User: The DksA C4-type domain-containing protein from Micrococcales presents lysines and arginines beside exposed aromatic rings and acidic patches. How can an antibody cover those rings without stranding charges away from water?

Target: MNDELPPQIQAIAGRIADGWAETIDVGPGWFELLARLDRQLAEISPGYVIEQCKTKFGTLRYYARPEDADHPDAAQFSDIIRDAADESATPCEDCGQPAQQVTIRGSVWTLCPAHAQQRTNPSEMSAG

Starting antibody Fv: VH: QITLKESGPTLVKPTQTLTLTCTVSGFSLTRYNVHWIRQPPGKALEWLGVILIPGVAAYNAAFMSRLTITKDNSKNQVVLTMNNMDPVDTATYYCAREDGVYDAFAYWGQGTLVTVSS VL: DIQMTQSPSSLSASVGDRVTITCKASQDIGSFLAWYQQKPGKAPKLLIYDASRRATGVPDRFSGSGYGTDFTFTISSLQPEDIATYFCQQDYTDSITFGQGTKLEIK

Co-folded model of the target and the binder:
């Protein structure tokens, strides 16, 4: 799984703490966002750890913490994560194109019209 | 200092529409999702729905036909509207905010008891 | 929806006792579980998030463990102020659900 990810995303997966699943559970449309987020967090705490990375209610959830629980810039670290979550509400999770929130089978996603249709009706998109 | 406070009627009649307002302070509705959760007397908490940062709401399927959640970012207000109230909807209604980095509900209002009775 | 089943429904213990409450999910939810304390007439208070992490300001006697479907909440040495109802909550899906609660009383 991690071997099929771009190198920048593989590096992020390498920060996942022991005892947590080694998965980056977001679509490729957000990978550039993740790479930028990683650089910003690493400037504050080079050895920061990740517990989880996933989508919930259509936005990025990046559960991460500085190496030191009492890090003097912990508030800035948290703000950077929240800003990335806010930013993730605009690009399609699957392709990065402009997108909106859509509910599909009880879950909220940020998807462009094409990928929203594809996830809602997969057989129809394969015909197009 | 982060606070949430529910306000609205404490007594409604069956079939009436309930409107509750959650007024928030210490954070921006442009940066955090806010949820509505209720608790019938002596029973488990029930998640009702959420108003997301972009202004889109998501609802518990059991309530979505009767439930609307909206917000006004400039007034720091989140509004719950629930149509066709029934005595089984008697509960304490809470608004709550996610932590922001983790999903858990770190901040809760004090709650408001709404009684649905003739 | 994911059903969260707590055991026991009520529990009586003495000050200083170790208390254990369990929560079982109807499907694998990974570590996406929180524990709350609720005293009568008050809103829930977050104690544990991500199955095992203690919220800010929560005493060390409160702990959580588990992964997947079976979760445990522990009070290592019960104090008089721990009288409350305790709830688990899954946040794995956008359809958030809570356990029925465990009422804890002190002998």
């Amino acid at each position: 799984m991690n071997d099929e990810l771009p190198p920048q995303i593989q590096a992020i997966a390498g920060r996942i703490a022991d005892g947590w699943a080694e998965t980056i559970d977001v679509g490729p449309g957000w990978f550039e966002l993740l790479a930028r987020l990683d650089r910003q967090l690493a400037e504050i705490s080079p050895g920061y750890v990740i517990e989880q990375c996933k989508t919930k209610f259509g936005t990025l959830r990046y559960y991460a913490r500085p190496e030191d629980a009492d890090h003097p810039d912990a508030a800035q670290f948290s703000d950077i994560i929240r800003d990335a979550a806010d930013e993730s509400a605009t690009p399609c999770e699957d392709c990065g194109q402009p997108a909106q929130q859509v509910t599909i089978r009880g879950s909220v996603w940020t998807l462009c019209p094409a990928h929203a249709q594809q996830r809602t009706n997969p057989s129809e998109m394969s015909a197009g | 200092q982060i606070t949430l406070k529910e306000s609205g009627p404490t007594l409604v009649k069956p079939t009436q529409t309930l409107t509750l307002t959650c007024t928030v302070s210490g954070f921006s509705l442009t940066r955090y999702n806010v949820h509505w959760i209720r608790q019938p007397p002596g029973k488990a908490l029930e998640w009702l729905g959420v108003i997301l940062i972009p202004g889109v709401a998501a609802y518990n399927a059991a309530f979505m036909s009767r439930l609307t959640i909206t917000k006004d970012n400039s007034k720091n207000q989140v509004v719950l509207t629930m149509n066709n109230m029934d005595p089984v909807d008697t509960a304490t209604y809470y608004c709550a905010r996610e932590d922001g980095v983790y999903d858990a509900f770190a901040y809760w209002g004090q709650g408001t008891l709404v009684t649905v009775s003739s | 929806d994911i059903q969260m089943t707590q055991s026991p429904s009520s529990l009586s213990a003495s000050v200083g006792d170790r208390v254990t409450i369990t929560c079982k999910a109807s499907q694998d939810i990974g570590s996406f579980l929180a524990w709350y304390q609720q005293k009568p007439g008050k809103a829930p208070k977050l104690l544990i998030y991500d199955a095992s992490r203690r919220a800010t300001g929560v005493p060390d006697r409160f702990s959580g463990s588990g992964y997947g479907t079976d979760f445990t909440f522990t009070i290592s040495s019960l104090q008089p102020e721990d009288i409350a109802t305790y709830f688990c909550q899954q946040d794995y899906t956008d359809s958030i659900t809570f356990g029925q609660g465990t009422k804890l009383e002190i002998k």

Reply: It has to balance nonpolar contact against charge pairing. The structures and binding changes here are computed predictions, not observations. Numbering is sequential along each chain.

User: Heavy-chain Asp103 forms salt bridges with target Lys54, Lys56 and Arg61 and hydrogen-bonds to Tyr63. Should I expect serine in its place to change binding?

Reply: Expect it to stay intact, so the start remains the incumbent. Serine hydrogen-bonds to target Lys56, and the backbone of heavy-chain Val101 engages target Arg61, perhaps offsetting the lost bridges.

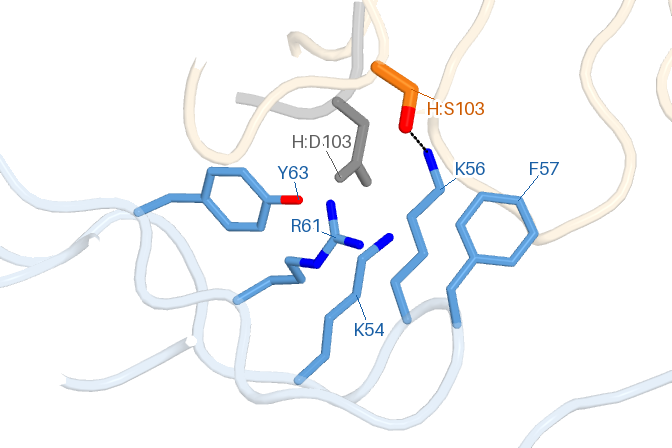
Serine (orange) in place of heavy-chain Asp103 (gray), with target Lys54, Lys56 and Arg61 in blue. Dashes in these pictures mark polar contacts in a single prediction; only those that persist from model to model count as bonds in the text.

User: Estimate the effect of proline in place of heavy-chain Asp103, plus isoleucine in place of heavy-chain Val101, which grazes target Tyr63.

Reply: Predicted binding is maintained. Proline rests against target Tyr63 and isoleucine reaches Ser78 and Ile81, so nonpolar contact may compensate for lost charge pairing.

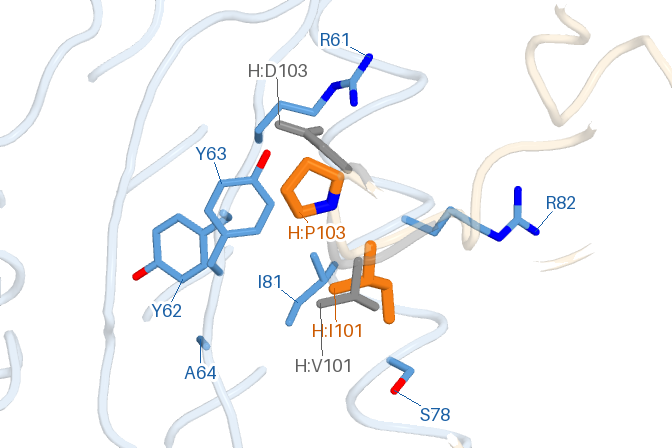
Heavy-chain Pro103 and Ile101 swaps, with target Tyr63, Ser78 and Ile81.

User: Light-chain Asp94 hydrogen-bonds to the target backbone at Phe57 and Val108. With isoleucine in its place, how does the mutant compare?

Reply: It is predicted to bind far worse than the incumbent. No reliable arrangement emerges, though isoleucine's inability to make those bonds is a plausible cause.

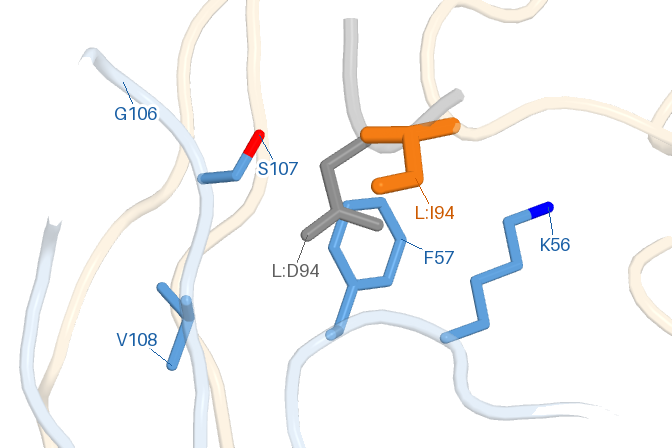
Isoleucine in place of light-chain Asp94, with target Phe57 and Val108.

User: Give a verdict on that same swap plus glutamate in place of light-chain Phe32, which lies against target Gln52 and Lys54.

Reply: Looser, by prediction. Glutamate pairs with target Lys54 and Lys56, and isoleucine touches Phe57, Gly106 and Val108. However, three heavy-chain residues lose hold of target Phe57, which, with the missing backbone bonds, may outweigh the gains.

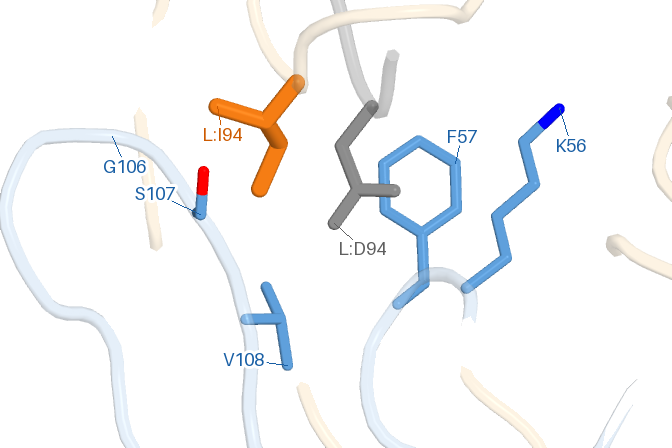
Isoleucine in place of light-chain Asp94, with target Phe57, Gly106 and Val108.

User: Should I expect a change from tryptophan in place of light-chain Asp94, plus glutamine in place of heavy-chain Glu98, which pairs with target Arg61?

Reply: Expect about the same binding. Glutamine makes no lasting contact, but tryptophan covers target Lys56, Phe57, Gly106 and Ser107. New heavy-chain backbone bonds to target Thr103 and Gly106 may help repay the losses.

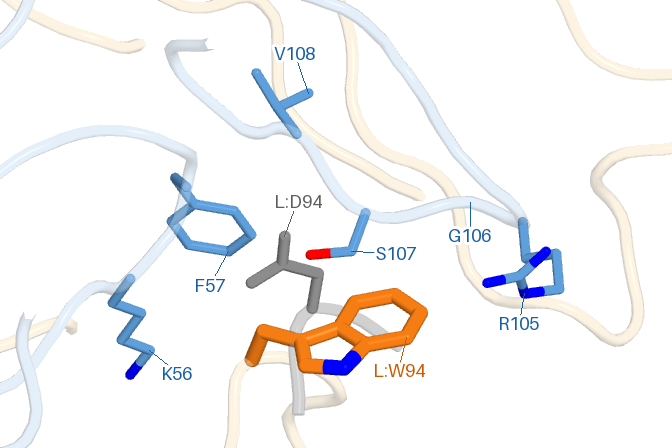
Tryptophan in place of light-chain Asp94, with target Lys56, Phe57 and Gly106.

User: Estimate the effect of tyrosine alone in place of that backbone-binding light-chain Asp94.

Reply: It likely impairs binding greatly. The modelled complex is too uncertain to describe, but an aromatic ring alone seems insufficient to replace aspartate.

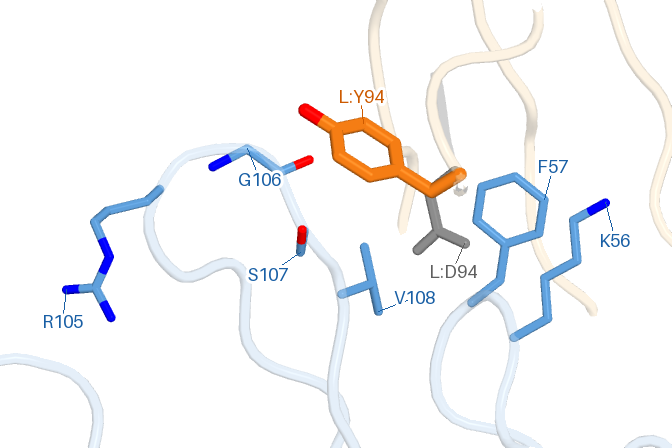
Tyrosine in place of light-chain Asp94, with target Phe57 and Val108.

User: Heavy-chain Ile53 brushes target Asp86. How does leucine in its place compare?

Reply: Predicted binding is comparable. Leucine also only skims Asp86, consistent with a conservative swap at the interface's edge.

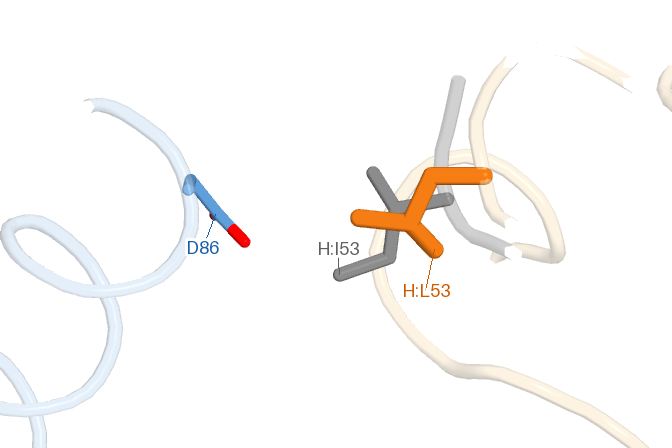
Leucine in place of heavy-chain Ile53, with target Asp86.

User: Heavy-chain Leu52 contacts target Phe57 and Val108, and heavy-chain Tyr102 contacts target Tyr63. What is the verdict on phenylalanine and isoleucine in their respective places?

Reply: Much looser, as computed. There is no trustworthy structure to explain it, and neither swap can be blamed separately.

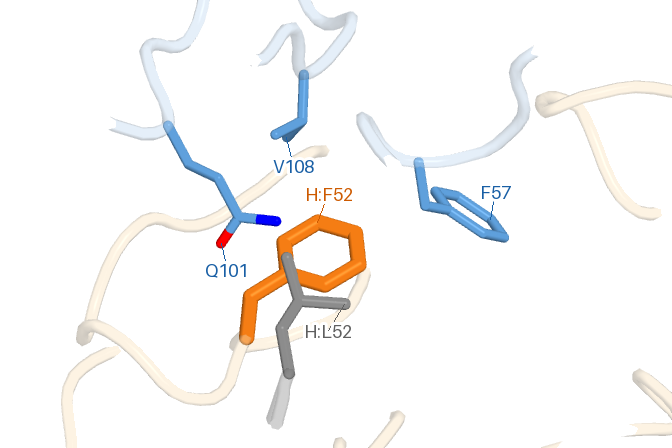
Phenylalanine in place of heavy-chain Leu52, with target Phe57, Gln101 and Val108.

User: Heavy-chain Tyr32 hydrogen-bonds to target Arg82. Should tryptophan in its place, plus tyrosine in place of the lightly engaged heavy-chain Val101, change binding?

Reply: Expect it to stay intact. Tryptophan lies against Arg82 without the bond, while tyrosine meets target Ser78, Ile81 and Arg82 and adds hydrogen bonds. Gains and losses may cancel.

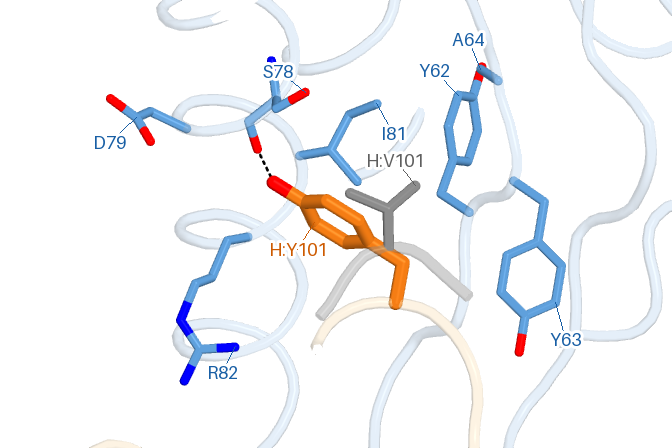
Tyrosine in place of heavy-chain Val101, with target Ser78, Ile81 and Arg82.

User: Estimate the effect of proline in place of light-chain Ser31, which scarcely reaches target Trp20 and Gln52.

Reply: It likely maintains binding, leaving the start as incumbent. Proline meets target Trp20 as light-chain Asp50 leaves it, apparently an even trade.

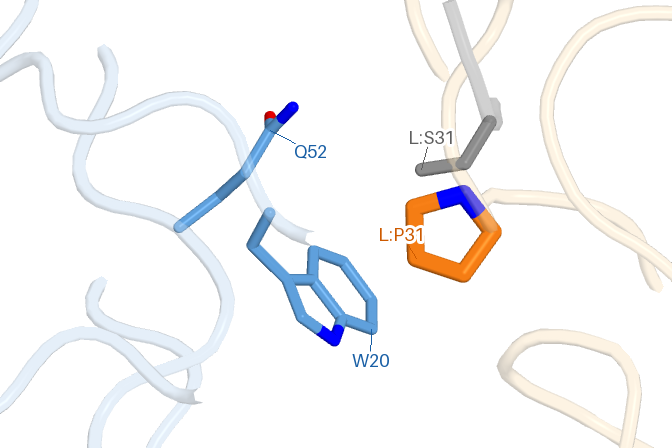
Proline in place of light-chain Ser31, with target Trp20 and Gln52.

User: Heavy-chain Pro54 sits against target Gln101. How does leucine in its place compare?

Reply: This mutant is predicted to bind better and becomes the incumbent. Leucine reaches Ala89 on a target helix, while the light chain makes new contacts with target Tyr63, Trp20 and Lys54. The longer nonpolar side chain may help both chains settle.

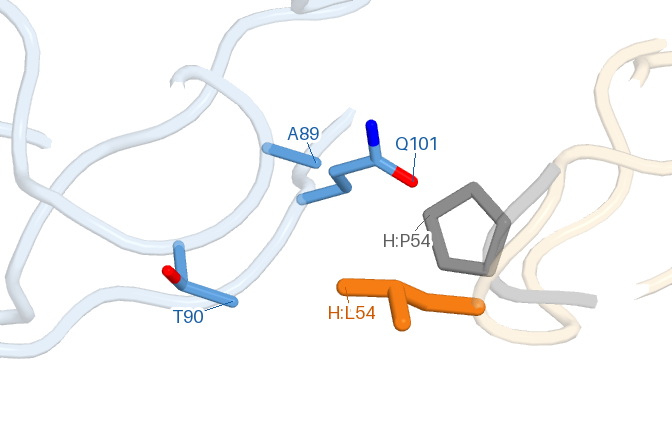
Leucine in place of heavy-chain Pro54, with target Ala89 and Gln101.

User: Light-chain Phe32 now touches target Gln52, Lys54 and Tyr63. Give a verdict on aspartate in its place, plus leucine in place of heavy-chain Asp99, which has no stable target contact.

Reply: Tighter, by prediction, so both carry forward. Aspartate hydrogen-bonds to target Gln52 and pairs with Lys54, while leucine remains unengaged. Heavy-chain Val101 gains a backbone bond to target Arg61 as heavy-chain Glu98 loses its bridge. Charge matching may help, but either swap could be responsible.

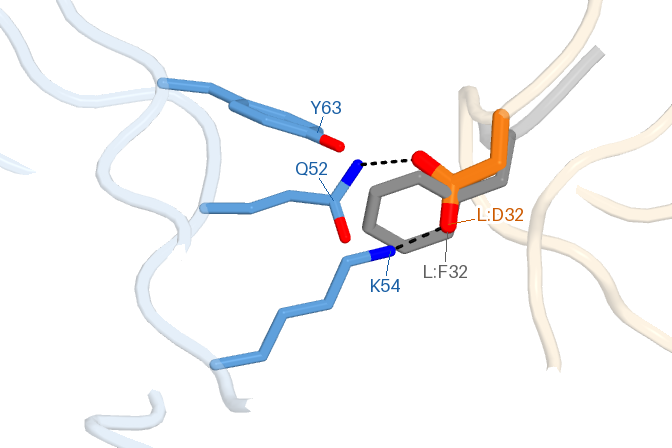
Aspartate in place of light-chain Phe32, with target Gln52, Lys54 and Tyr63.

User: In this incumbent, heavy-chain Asp103 bridges target Lys56 and Arg61 and touches Phe57. Should proline in its place change binding?

Reply: Expect a change for the better, making this the incumbent. Proline nestles against target Lys56, heavy-chain Glu98 regains target Arg61, and heavy-chain His35 returns to target Phe57. With another acid now serving Lys54, this charge may be dispensable. The earlier neutral proline mutant suggests the benefit depends on its neighbours.

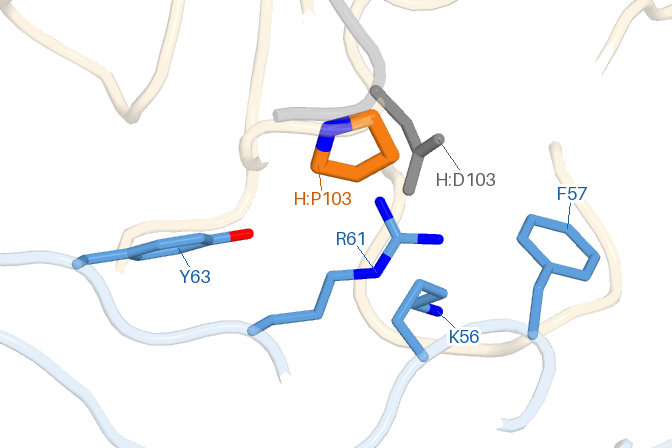
Proline in place of heavy-chain Asp103, with target Lys56, Phe57 and Arg61.

User: Light-chain Asp94 now pairs with target Lys56 besides bonding to the backbone. Estimate the effect of tyrosine in its place here.

Reply: It likely impairs binding. Tyrosine touches target Phe57 and Gly106, probably too little return for the lost polar bonds.

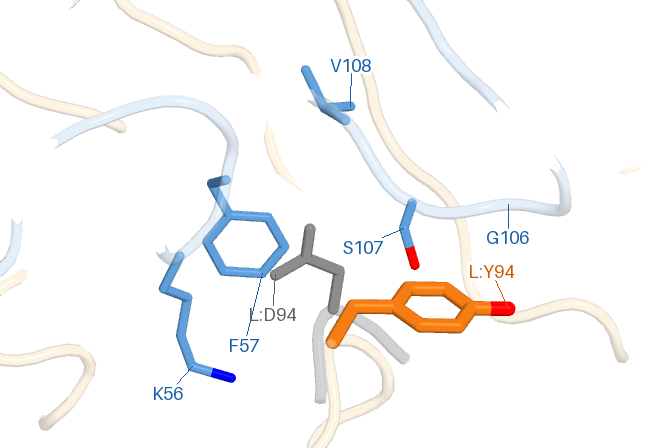
Tyrosine in place of light-chain Asp94, with target Lys56, Phe57 and Gly106.

User: Heavy-chain Ile53 and Pro103 rest on target Asp86 and Lys56, respectively. How does arginine in place of Ile53, with tryptophan in place of Pro103, compare?

Reply: Predicted binding is far worse. Arginine pairs with target Asp86 and tryptophan meets Phe57 and Arg61, but heavy-chain His35 and Glu98 lose those two partners. Crowding by tryptophan is plausible, though its effect is not isolated.

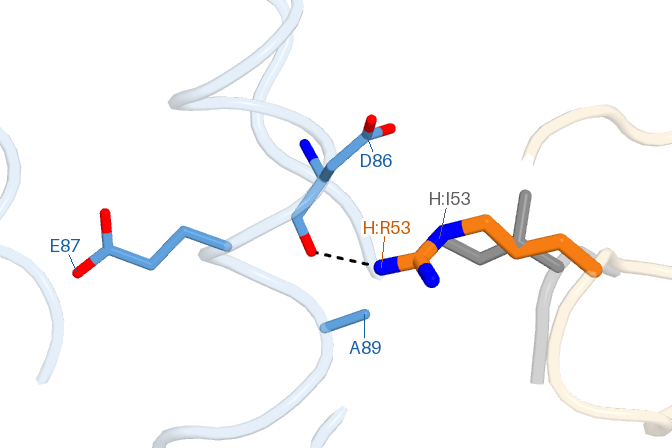
Arginine in place of heavy-chain Ile53, with target Asp86, Glu87 and Ala89.

User: Light-chain Tyr92 bonds through its backbone to target Lys56. What is the verdict on glutamine in its place, plus isoleucine in place of light-chain Asp94, another partner of that lysine?

Reply: Looser, as modelled. Glutamine hardly reaches Lys56, and isoleucine touches target Gly106 and Ser107 without aspartate's bonds. The pair probably weakens the grip around Lys56.

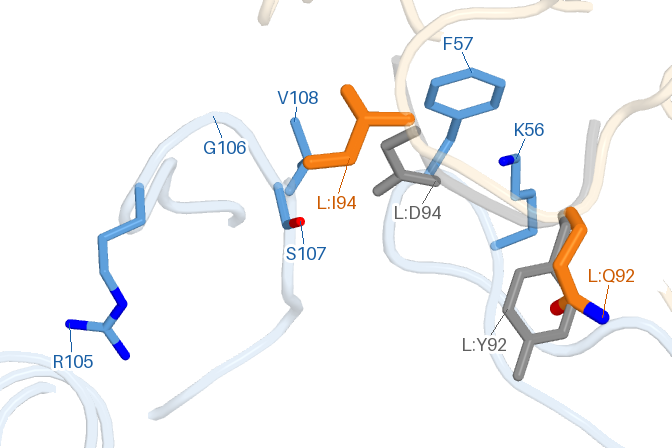
Light-chain Gln92 and Ile94 swaps, with target Lys56, Gly106 and Ser107.

User: Which design ranks highest overall?

Reply: The incumbent, with heavy-chain Leu54, Leu99 and Pro103 and light-chain Asp32. It is predicted to bind far better than the start, with a confidently modelled interface.

Its sequence: VH: QITLKESGPTLVKPTQTLTLTCTVSGFSLTRYNVHWIRQPPGKALEWLGVILILGVAAYNAAFMSRLTITKDNSKNQVVLTMNNMDPVDTATYYCARELGVYPAFAYWGQGTLVTVSS VL: DIQMTQSPSSLSASVGDRVTITCKASQDIGSDLAWYQQKPGKAPKLLIYDASRRATGVPDRFSGSGYGTDFTFTISSLQPEDIATYFCQQDYTDSITFGQGTKLEIK

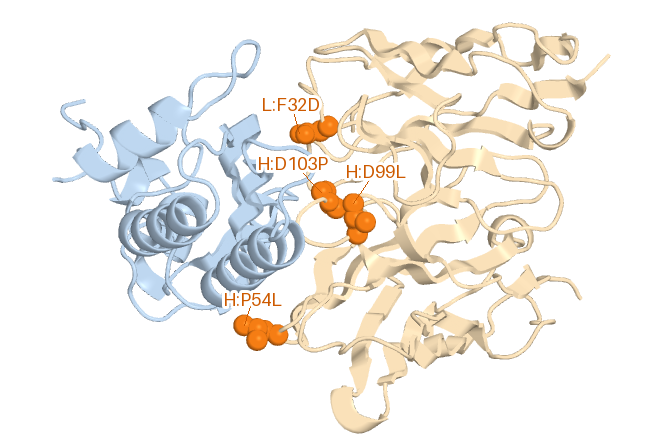
The final complex, with the target pale blue, the binder pale orange and changed side chains as orange spheres.

User: What does this target want from a binder?

Reply: The predictions favor nonpolar cover flanked by well-placed charges. Heavy-chain His35, Trp47 and Val50 and light-chain Ile96 surround target Phe57, while heavy-chain Val101 and Tyr102 cover target Tyr63. Heavy-chain Leu54 suits target Ala89, and compact heavy-chain Pro103 suits target Lys56 in this setting.

Acids at light-chain 32, light-chain 94 and heavy-chain 98 meet target Lys54, Lys56 and Arg61, respectively. Heavy-chain Arg31 answers target Asp83 and Asp86, and light-chain Arg53 answers target Glu51.

The predictions especially favor keeping light-chain Asp94: every mutant with isoleucine or tyrosine there falls behind, and tryptophan only draws level alongside another swap. They also argue against two heavy-chain combinations, Phe52 with Ile102 and Arg53 with Trp103.